# Reading paired changes in a nanobody against a Micrococcales lyase-family protein

Target, a catechol 2,3-dioxygenase-like lactoylglutathione lyase family enzyme from Micrococcales (possibly one domain of it): MTSRLGEINLDCTDPEASARFWCAALGWVVVDRQTDHLEIAPAALDRDERRAAMQRGAVPTSIVLALVPEPKTTKNRLHLDLTPVDVTHEVEVTRLLALGATRVDVGQARDEPWTVLADPDGNEFCVLRSLVDGESSPAAEHGD

Starting nanobody: EVQLVESGGGLVQAGGSLRLSCVASGITFGDNLVAWYRQPPGNERDWVATIYKDDTFYADSVKGRFTVSRDNAKNTLYLQMNSLEPEDTATYYCWDYKNEIWGQGTLVTVSS

The structures and the effects described here were all computed from modelled interfaces; none was measured in an experiment.

## Step 1: K53E and D55W

Both changes sat in CDR2 of the nanobody (residues are numbered straight along each chain). Lys53 had no steady contact with the target, while Asp55 lay against the target's Arg20. The pair replaced a positive charge with a negative one at 53, and a small acid with a large aromatic at 55.

Predicted affinity rose by a large margin, so both changes were carried into the template. Glu53 still had no steady contact, but Trp55 reached Arg20, Cys23 and Ala24 of the target. The broad, largely nonpolar Trp probably suits this patch better than Asp did, though the pair was never split to prove it.

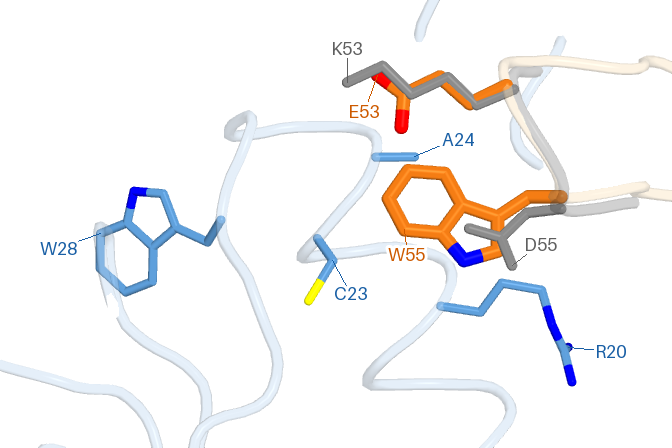
Close-up of D55W and K53E, with the old side chains gray, the new ones orange, and target residues Arg20, Cys23, Ala24 and Trp28 blue. Each close-up shows one of several predicted models, with close polar atoms joined by dashes; only those that persist from model to model count as bonds in the text.

## Step 2: F57Y and Y97E

In the template, Phe57 of CDR2 rested on the target's Arg20, Ala24 and Leu99. Tyr97 of CDR3 covered Val87, Val91 and Arg95 and hydrogen-bonded to Glu92. The changes added a hydroxyl at 57 and swapped an aromatic for an acid at 97.

The design ranked far worse, and the template stayed as it was. Tyr57 lost Ala24, and Glu97 kept only Arg95. The binder's Tyr37 and Trp47 picked up new contacts, which evidently did not compensate. A likely reason is that Glu, despite a charge opposite to that of Arg95, cannot replace the aromatic surface of Tyr.

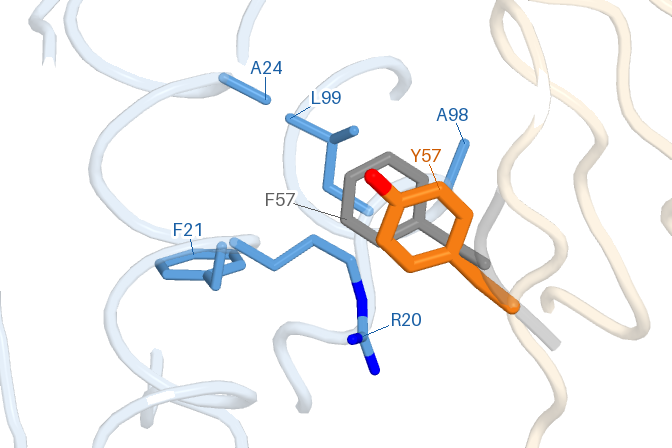
Close-up of F57Y, with target residues Arg20, Phe21, Ala24, Ala98 and Leu99.

## Step 3: F57L and Y97V

The same two positions changed again, this time to aliphatic side chains. Phe57 had been touching the target's Arg20, Ala24 and Leu99; Tyr97 had its contacts with Val87, Val91 and Arg95 and its hydrogen bond to Glu92.

This pair was expected to reduce affinity strongly, so neither change was kept. Leu57 held only Leu99, and Val97 only Arg95. Tyr37 of the binder gained contacts with Thr94 and Ala98, while Trp47 let go of Gly100. Both new side chains are hydrophobic but smaller than the rings they replaced, which probably left less surface covered.

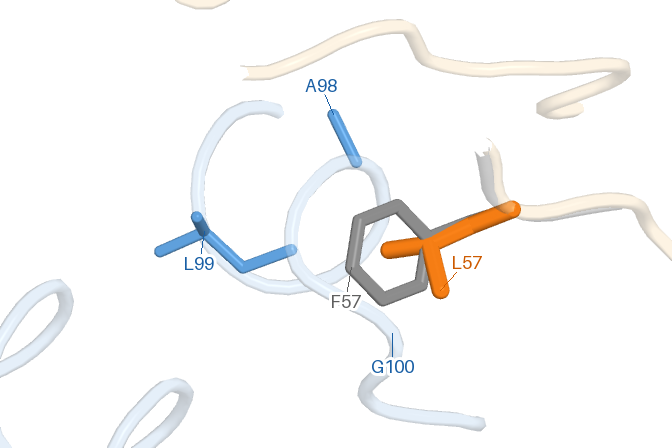
Close-up of F57L, with the old binder laid onto the new pose and target residues Ala98, Leu99 and Gly100.

## Step 4: L33F and Y97S

Leu33, in CDR1, sat against the target's Arg95 and Leu99. It became a bulkier Phe, while Tyr97, the neighbor of Val87, Val91, Glu92 and Arg95, was cut down to Ser.

Predicted affinity fell steeply, and the template was left unchanged. The model did not settle on a trustworthy binding arrangement, so no new contacts can be read from it. Ser is too small to cover what Tyr97 covered, which may account for part of the loss; whether Phe33 also did harm cannot be told.

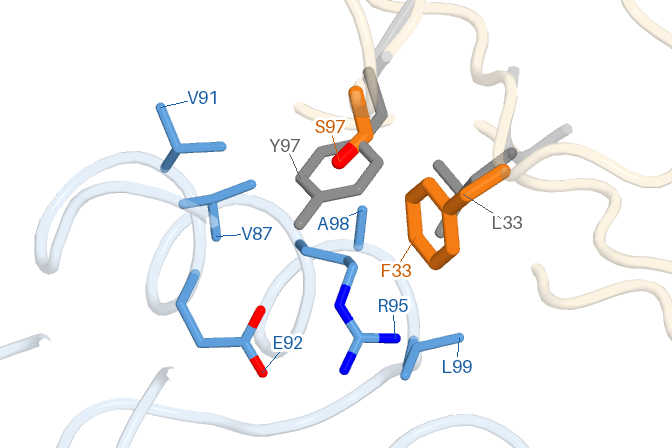
Close-up of L33F and Y97S, with target residues Val87, Val91, Glu92, Arg95, Ala98 and Leu99.

## Step 5: T50Y and Y97Q

Thr50, in CDR2, used its side chain to hydrogen-bond to the backbone of the target's Ala98. It was replaced by the much larger Tyr. Tyr97, with its three packing partners and its hydrogen bond to Glu92, became Gln, which is polar but has no ring.

The variant ranked far worse and was dropped. Its placement on the target was too uncertain to list contacts. One plausible reading is that Tyr is simply too big for the space Thr50 occupied, but the loss of the aromatic at 97 could have contributed just as much.

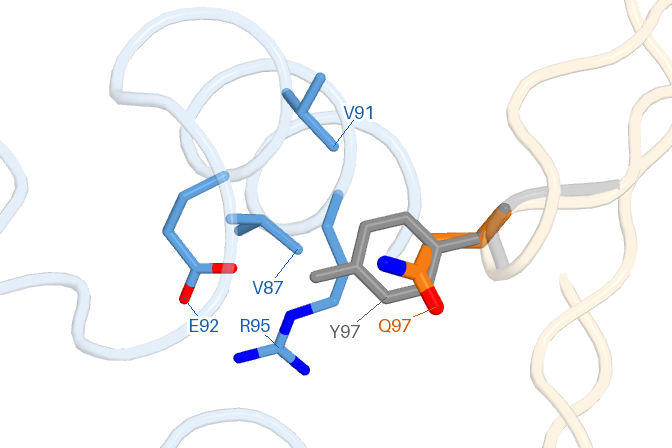
Close-up of Y97Q, with the variant laid onto the earlier design's pose and target residues Val87, Val91, Glu92 and Arg95.

## Step 6: W55D and K98D

Here Trp55, which lay on the target's Arg20, Cys23 and Ala24, went back to the Asp of the starting design. Lys98 in CDR3, which had no steady contact, also became Asp.

The combination was expected to reduce affinity sharply, and the template kept Trp55 and Lys98. The predicted complex was unreliable, so the fate of either side chain at the interface is unknown. Giving up the large Trp surface is the likelier cause, since Lys98 had no steady contact to lose, but the charge reversal at 98 was not tested separately.

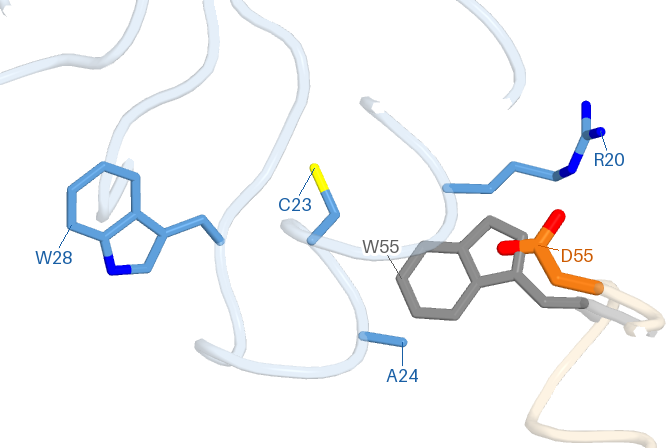
Close-up of W55D, with target residues Arg20, Cys23, Ala24 and Trp28.

## Step 7: T50F and Y97F

Thr50, hydrogen-bonded through its side chain to the backbone of target Ala98, became Phe. Tyr97 also became Phe, which keeps the ring but lacks the hydroxyl needed for a hydrogen bond to Glu92.

Predicted affinity again fell a long way, and neither change was adopted. No dependable arrangement emerged from the model. Phe50 is bulky and cannot make the hydrogen bond that Thr50 made, so it is a reasonable suspect, but this step alone cannot clear Phe97.

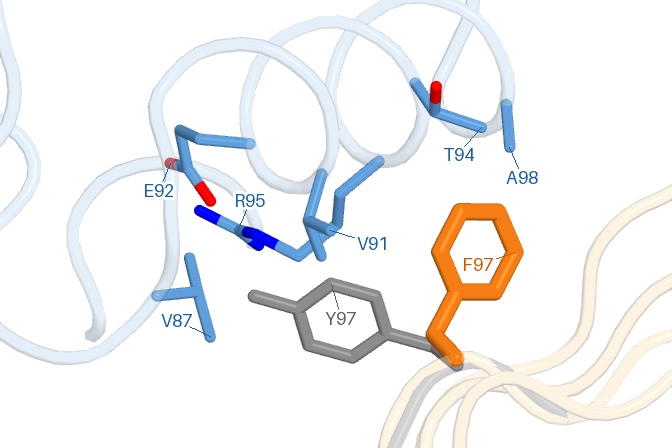
Close-up of Y97F, with the variant laid onto the earlier design's pose and target residues Val87, Val91, Glu92, Thr94, Arg95 and Ala98.

## Step 8: W55D and Y97F

Phe was tried again at 97, now alongside Asp at 55. At stake were Trp55's contacts with the target's Arg20, Cys23 and Ala24, and Tyr97's with Val87, Val91, Arg95 and Glu92.

The design ranked far worse, so the template did not move. This time the contacts were readable. Phe97 kept Val87, Val91 and Arg95, losing only the hydrogen bond to Glu92, while Asp55 kept Arg20 alone. Phe57 of the binder also lost Ala24. Tyr37 and Trp95 gained contacts without rescuing the result. The shrunken surface at 55 looks like the larger loss, though the two changes came together.

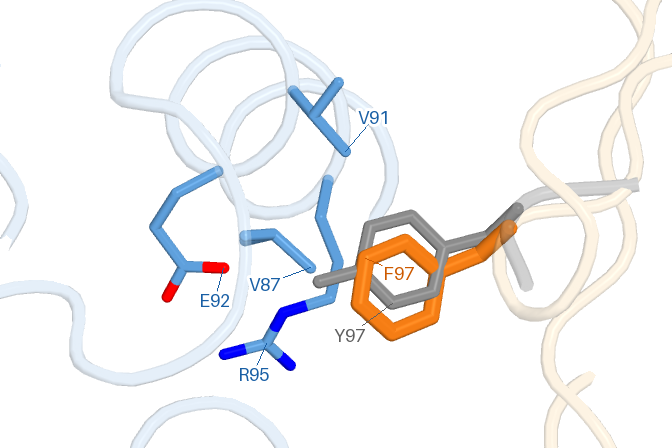
Close-up of Y97F, with target residues Val87, Val91, Glu92 and Arg95.

## Step 9: F57S and Y97R

Phe57, resting on the target's Arg20, Ala24 and Leu99, became the small, polar Ser. Tyr97, beside Val87, Val91, Glu92 and Arg95, became the long, positively charged Arg.

The prediction was a large loss of affinity, and both changes were discarded. The model gave no binding arrangement firm enough to interpret. Ser offers little to cover a hydrophobic contact, and Arg97 would bring positive charge near the target's own Arg95; either could be responsible.

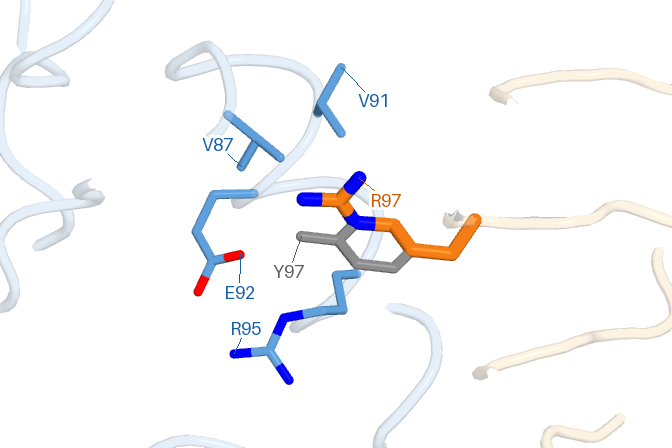
Close-up of Y97R, with the variant laid onto the earlier design's pose and target residues Val87, Val91, Glu92 and Arg95.

## Step 10: T50I and Y97E

Ile is close to Thr in shape but has no polar group, so T50I removed the means of hydrogen-bonding to the backbone of target Ala98. Y97E once more put an acid where Tyr had met Val87, Val91, Glu92 and Arg95.

This variant ranked far worse, leaving the template intact. Its modelled complex was not reliable, and the new contacts remain unknown. The lost hydrogen bond may matter, but Glu97 had also been part of the poorly ranked pair in step 2, so Ile50 cannot be blamed on its own.

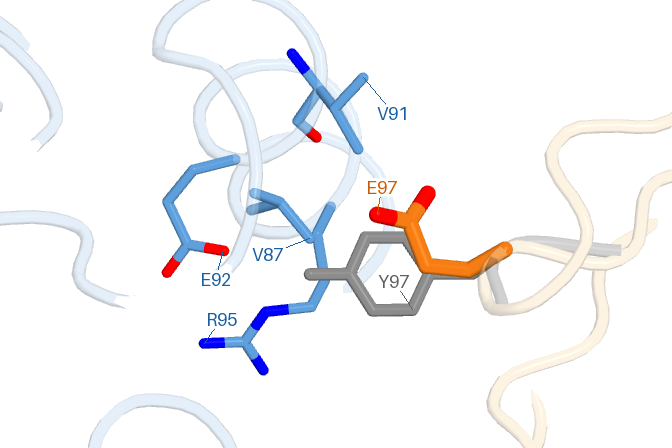
Close-up of Y97E, with the variant laid onto the earlier design's pose and target residues Val87, Val91, Glu92 and Arg95.

## Step 11: W55F and F57W

This step exchanged two aromatics within CDR2. Trp55 had covered the target's Arg20, Cys23 and Ala24; Phe57 had covered Arg20, Ala24 and Leu99. The total aromatic content stayed the same.

Even so, predicted affinity dropped heavily, and the original order was retained. With no confident structure, there are no contacts to compare. The result suggests that size at each position matters, not just having a ring there: Phe may be too small at 55, Trp too large at 57, or both.

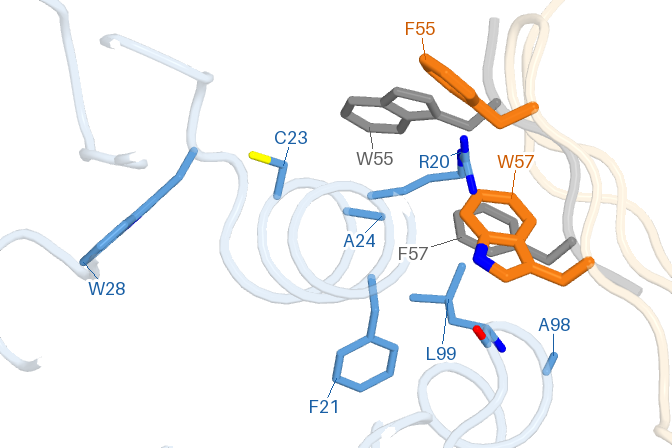
Close-up of F57W and W55F, with target residues Arg20, Phe21, Cys23, Ala24, Trp28, Ala98 and Leu99.

## Step 12: T50N and F57S

Asn at 50 is polar, like the Thr whose side chain hydrogen-bonded to the backbone of target Ala98, but it is larger. At 57, Ser again replaced the Phe that touched Arg20, Ala24 and Leu99.

The pair was expected to reduce affinity greatly and went no further. The model could not place the binder convincingly. Removing the hydrophobic ring at 57 is a likely contributor; whether Asn50 could have kept a useful hydrogen bond is left open.

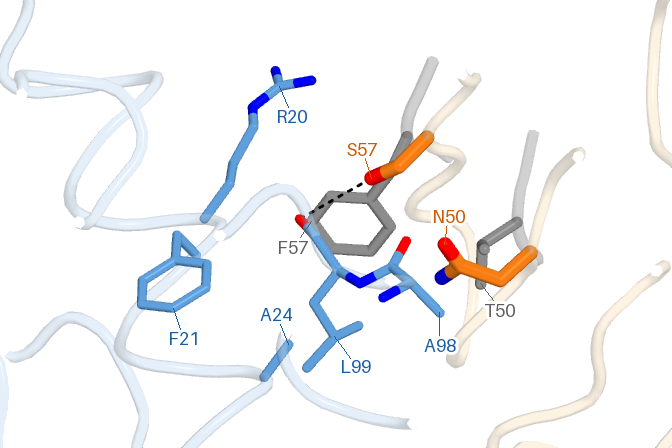
Close-up of F57S and T50N, with target residues Arg20, Phe21, Ala24, Ala98 and Leu99.

## Step 13: L33M and Y97F

Leu33, set against the target's Arg95 and Leu99, became Met, which is longer and more flexible but still hydrophobic. Tyr97, touching Val87, Val91 and Arg95 and hydrogen-bonded to Glu92, became Phe.

Predicted affinity rose, a clear gain though not as large as that of step 1, and both changes joined the template. Met33 kept its old partners and added Ala98. Phe97 moved to Thr94, Arg95 and Ala98, giving up the valines and Glu92. More hydrophobic contact around Ala98 is a plausible reason, but the credit belongs to the pair.

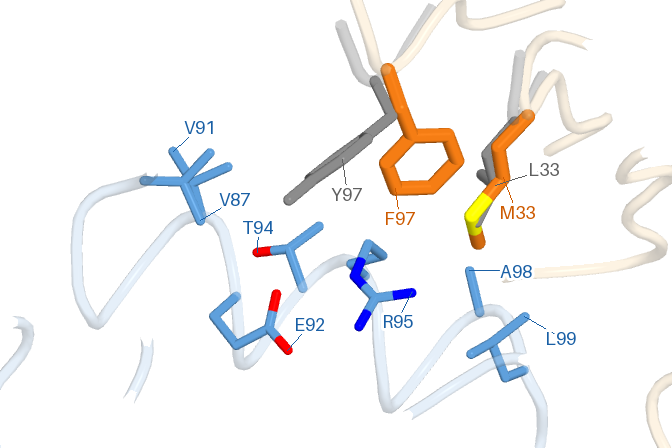
Close-up of Y97F and L33M, with target residues Val87, Val91, Glu92, Thr94, Arg95, Ala98 and Leu99.

## Step 14: Y52E and W55D

Both changes put acids into CDR2. Tyr52 had rested on the target's Ala24, and Trp55 on Arg20, Cys23 and Ala24.

The design ranked far worse, so the template kept both aromatics. The prediction did not yield a dependable set of contacts. Two charged side chains are poor substitutes for aromatics next to the small, nonpolar Ala24, which probably explains some of the loss, but Glu52 was not tested apart from Asp55.

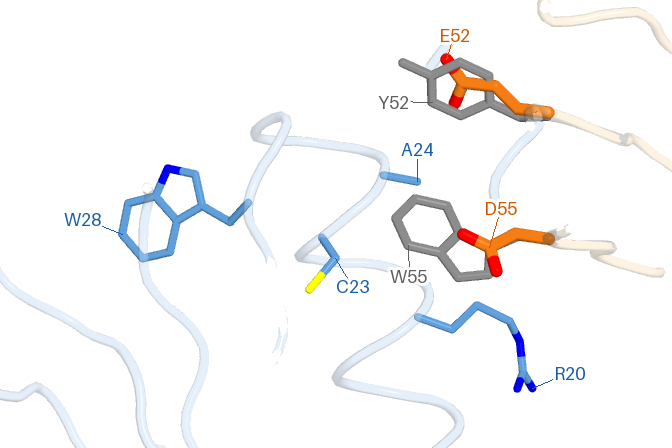
Close-up of W55D and Y52E, with the variant laid onto the earlier design's pose and target residues Arg20, Cys23, Ala24 and Trp28.

## Step 15: T56I and E100R

These positions lay at the edge of the contact area. Thr56 in CDR2 only grazed the target's Arg20, and Glu100 in CDR3 had a similarly light touch on Val91. The first became hydrophobic; the second reversed its charge.

Predicted affinity fell, plainly but less drastically than in the other rejected steps, and the template was kept. Ile56 still only brushed Arg20, while Arg100 made a fuller contact with Val91. The contacts therefore do not explain the decline.

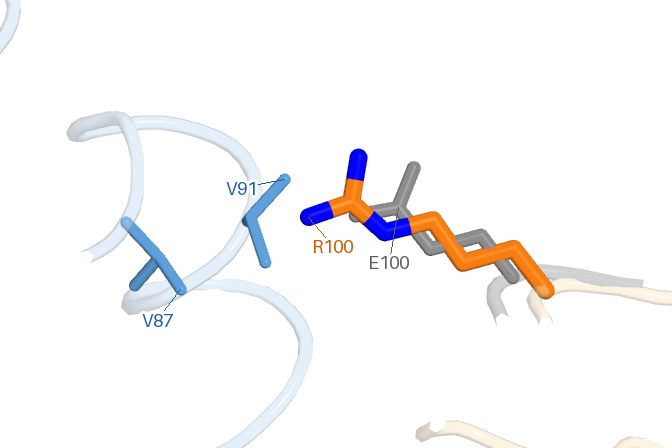
Close-up of E100R, with target residues Val87 and Val91.

## Step 16: W55Y and F97Y

Trp55, on the target's Arg20, Cys23 and Ala24, became the smaller Tyr. Phe97, on Thr94, Arg95 and Ala98, returned to the Tyr it had replaced.

The outcome was a large predicted loss, and neither change was carried forward. The binding arrangement was too doubtful to describe. Because Tyr97 had been part of the earlier template, the smaller ring at 55 is the stronger suspect, though Tyr97 had not been tried beside Met33 before.

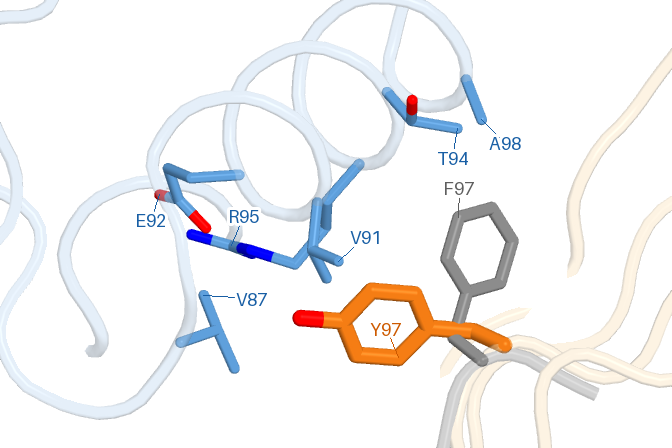
Close-up of F97Y, with target residues Val87, Val91, Glu92, Thr94, Arg95 and Ala98.

## Step 17: W55D and F97L

Asp returned at 55, in place of the Trp on Arg20, Cys23 and Ala24. At 97, Leu replaced the Phe that touched the target's Thr94, Arg95 and Ala98.

This variant ranked far worse, and the template stood. Asp55 kept only Arg20, and Leu97 only Arg95; a new contact between the binder's Trp95 and target Thr94 did not make up for it. Both replacements offer less surface than the aromatics they displaced, which fits the loss.

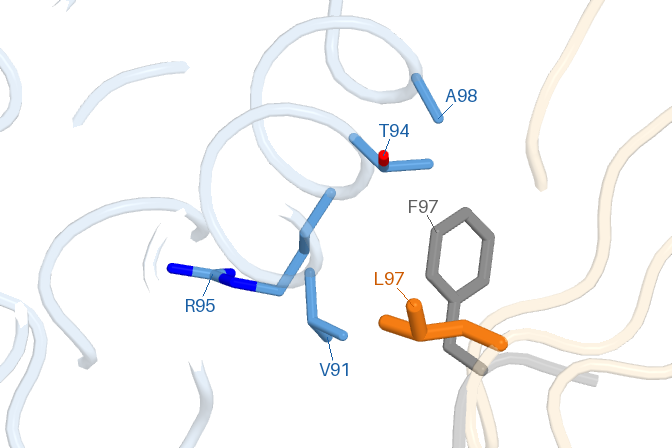
Close-up of F97L, with target residues Val91, Thr94, Arg95 and Ala98.

## The best design

The best-ranked design was the one from step 13, which carries K53E, D55W, L33M and Y97F. Its predicted affinity was far better than that of the starting nanobody.

Final nanobody: EVQLVESGGGLVQAGGSLRLSCVASGITFGDNMVAWYRQPPGNERDWVATIYEDWTFYADSVKGRFTVSRDNAKNTLYLQMNSLEPEDTATYYCWDFKNEIWGQGTLVTVSS

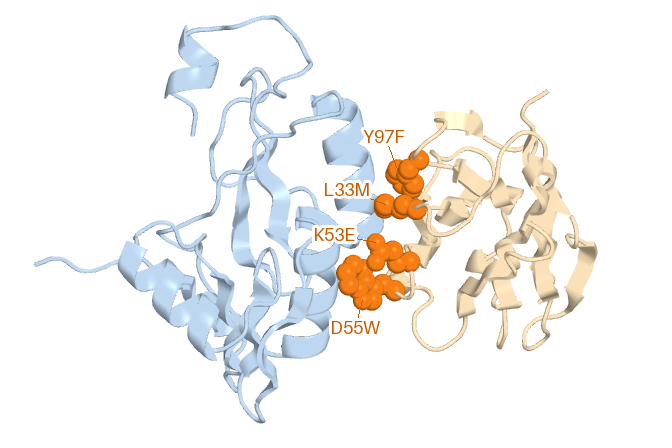
The whole final complex, with the target pale blue, the binder pale orange, and the side chains that differ from the start shown as orange spheres.

## What this target wants from a binder

The predictions favor a mostly hydrophobic, aromatic surface on the binder, fitted around the target's Arg20, Ala24, Arg95, Ala98 and Leu99. Every step changed two residues, so these lessons are about likely roles, not isolated effects.

At 55, they favor Trp. Asp, Phe and Tyr all appeared in designs that ranked far worse. At 57, they favor Phe: Tyr, Leu, Ser and Trp all came with large losses, which suggests a need for both a ring and the right size.

At 97, an aromatic looks best, with Phe in the top design. Glu, Val, Ser, Gln, Arg and Leu never appeared in an improved one. Phe97 was not enough by itself, since it also appeared in two poorly ranked pairs.

At 50, the safest choice is the original Thr, small and able to hydrogen-bond to the backbone of Ala98. Tyr, Phe, Ile and Asn all came with large losses. At 33, a flexible hydrophobic such as Met is favored; Phe was tried only alongside Y97S, so it remains unsettled.

Trp47, which hydrogen-bonds to the backbone of Ala98 and covers Ala98, Leu99 and Gly100, was never changed and is sensibly left alone. Tyr52 also seems worth keeping, on thinner evidence. Glu53 belongs to the best design, but its contribution is unclear.

What to avoid, on these predictions, is placing small, polar or charged side chains where the aromatics sit, or counting on new contacts elsewhere to repay their loss.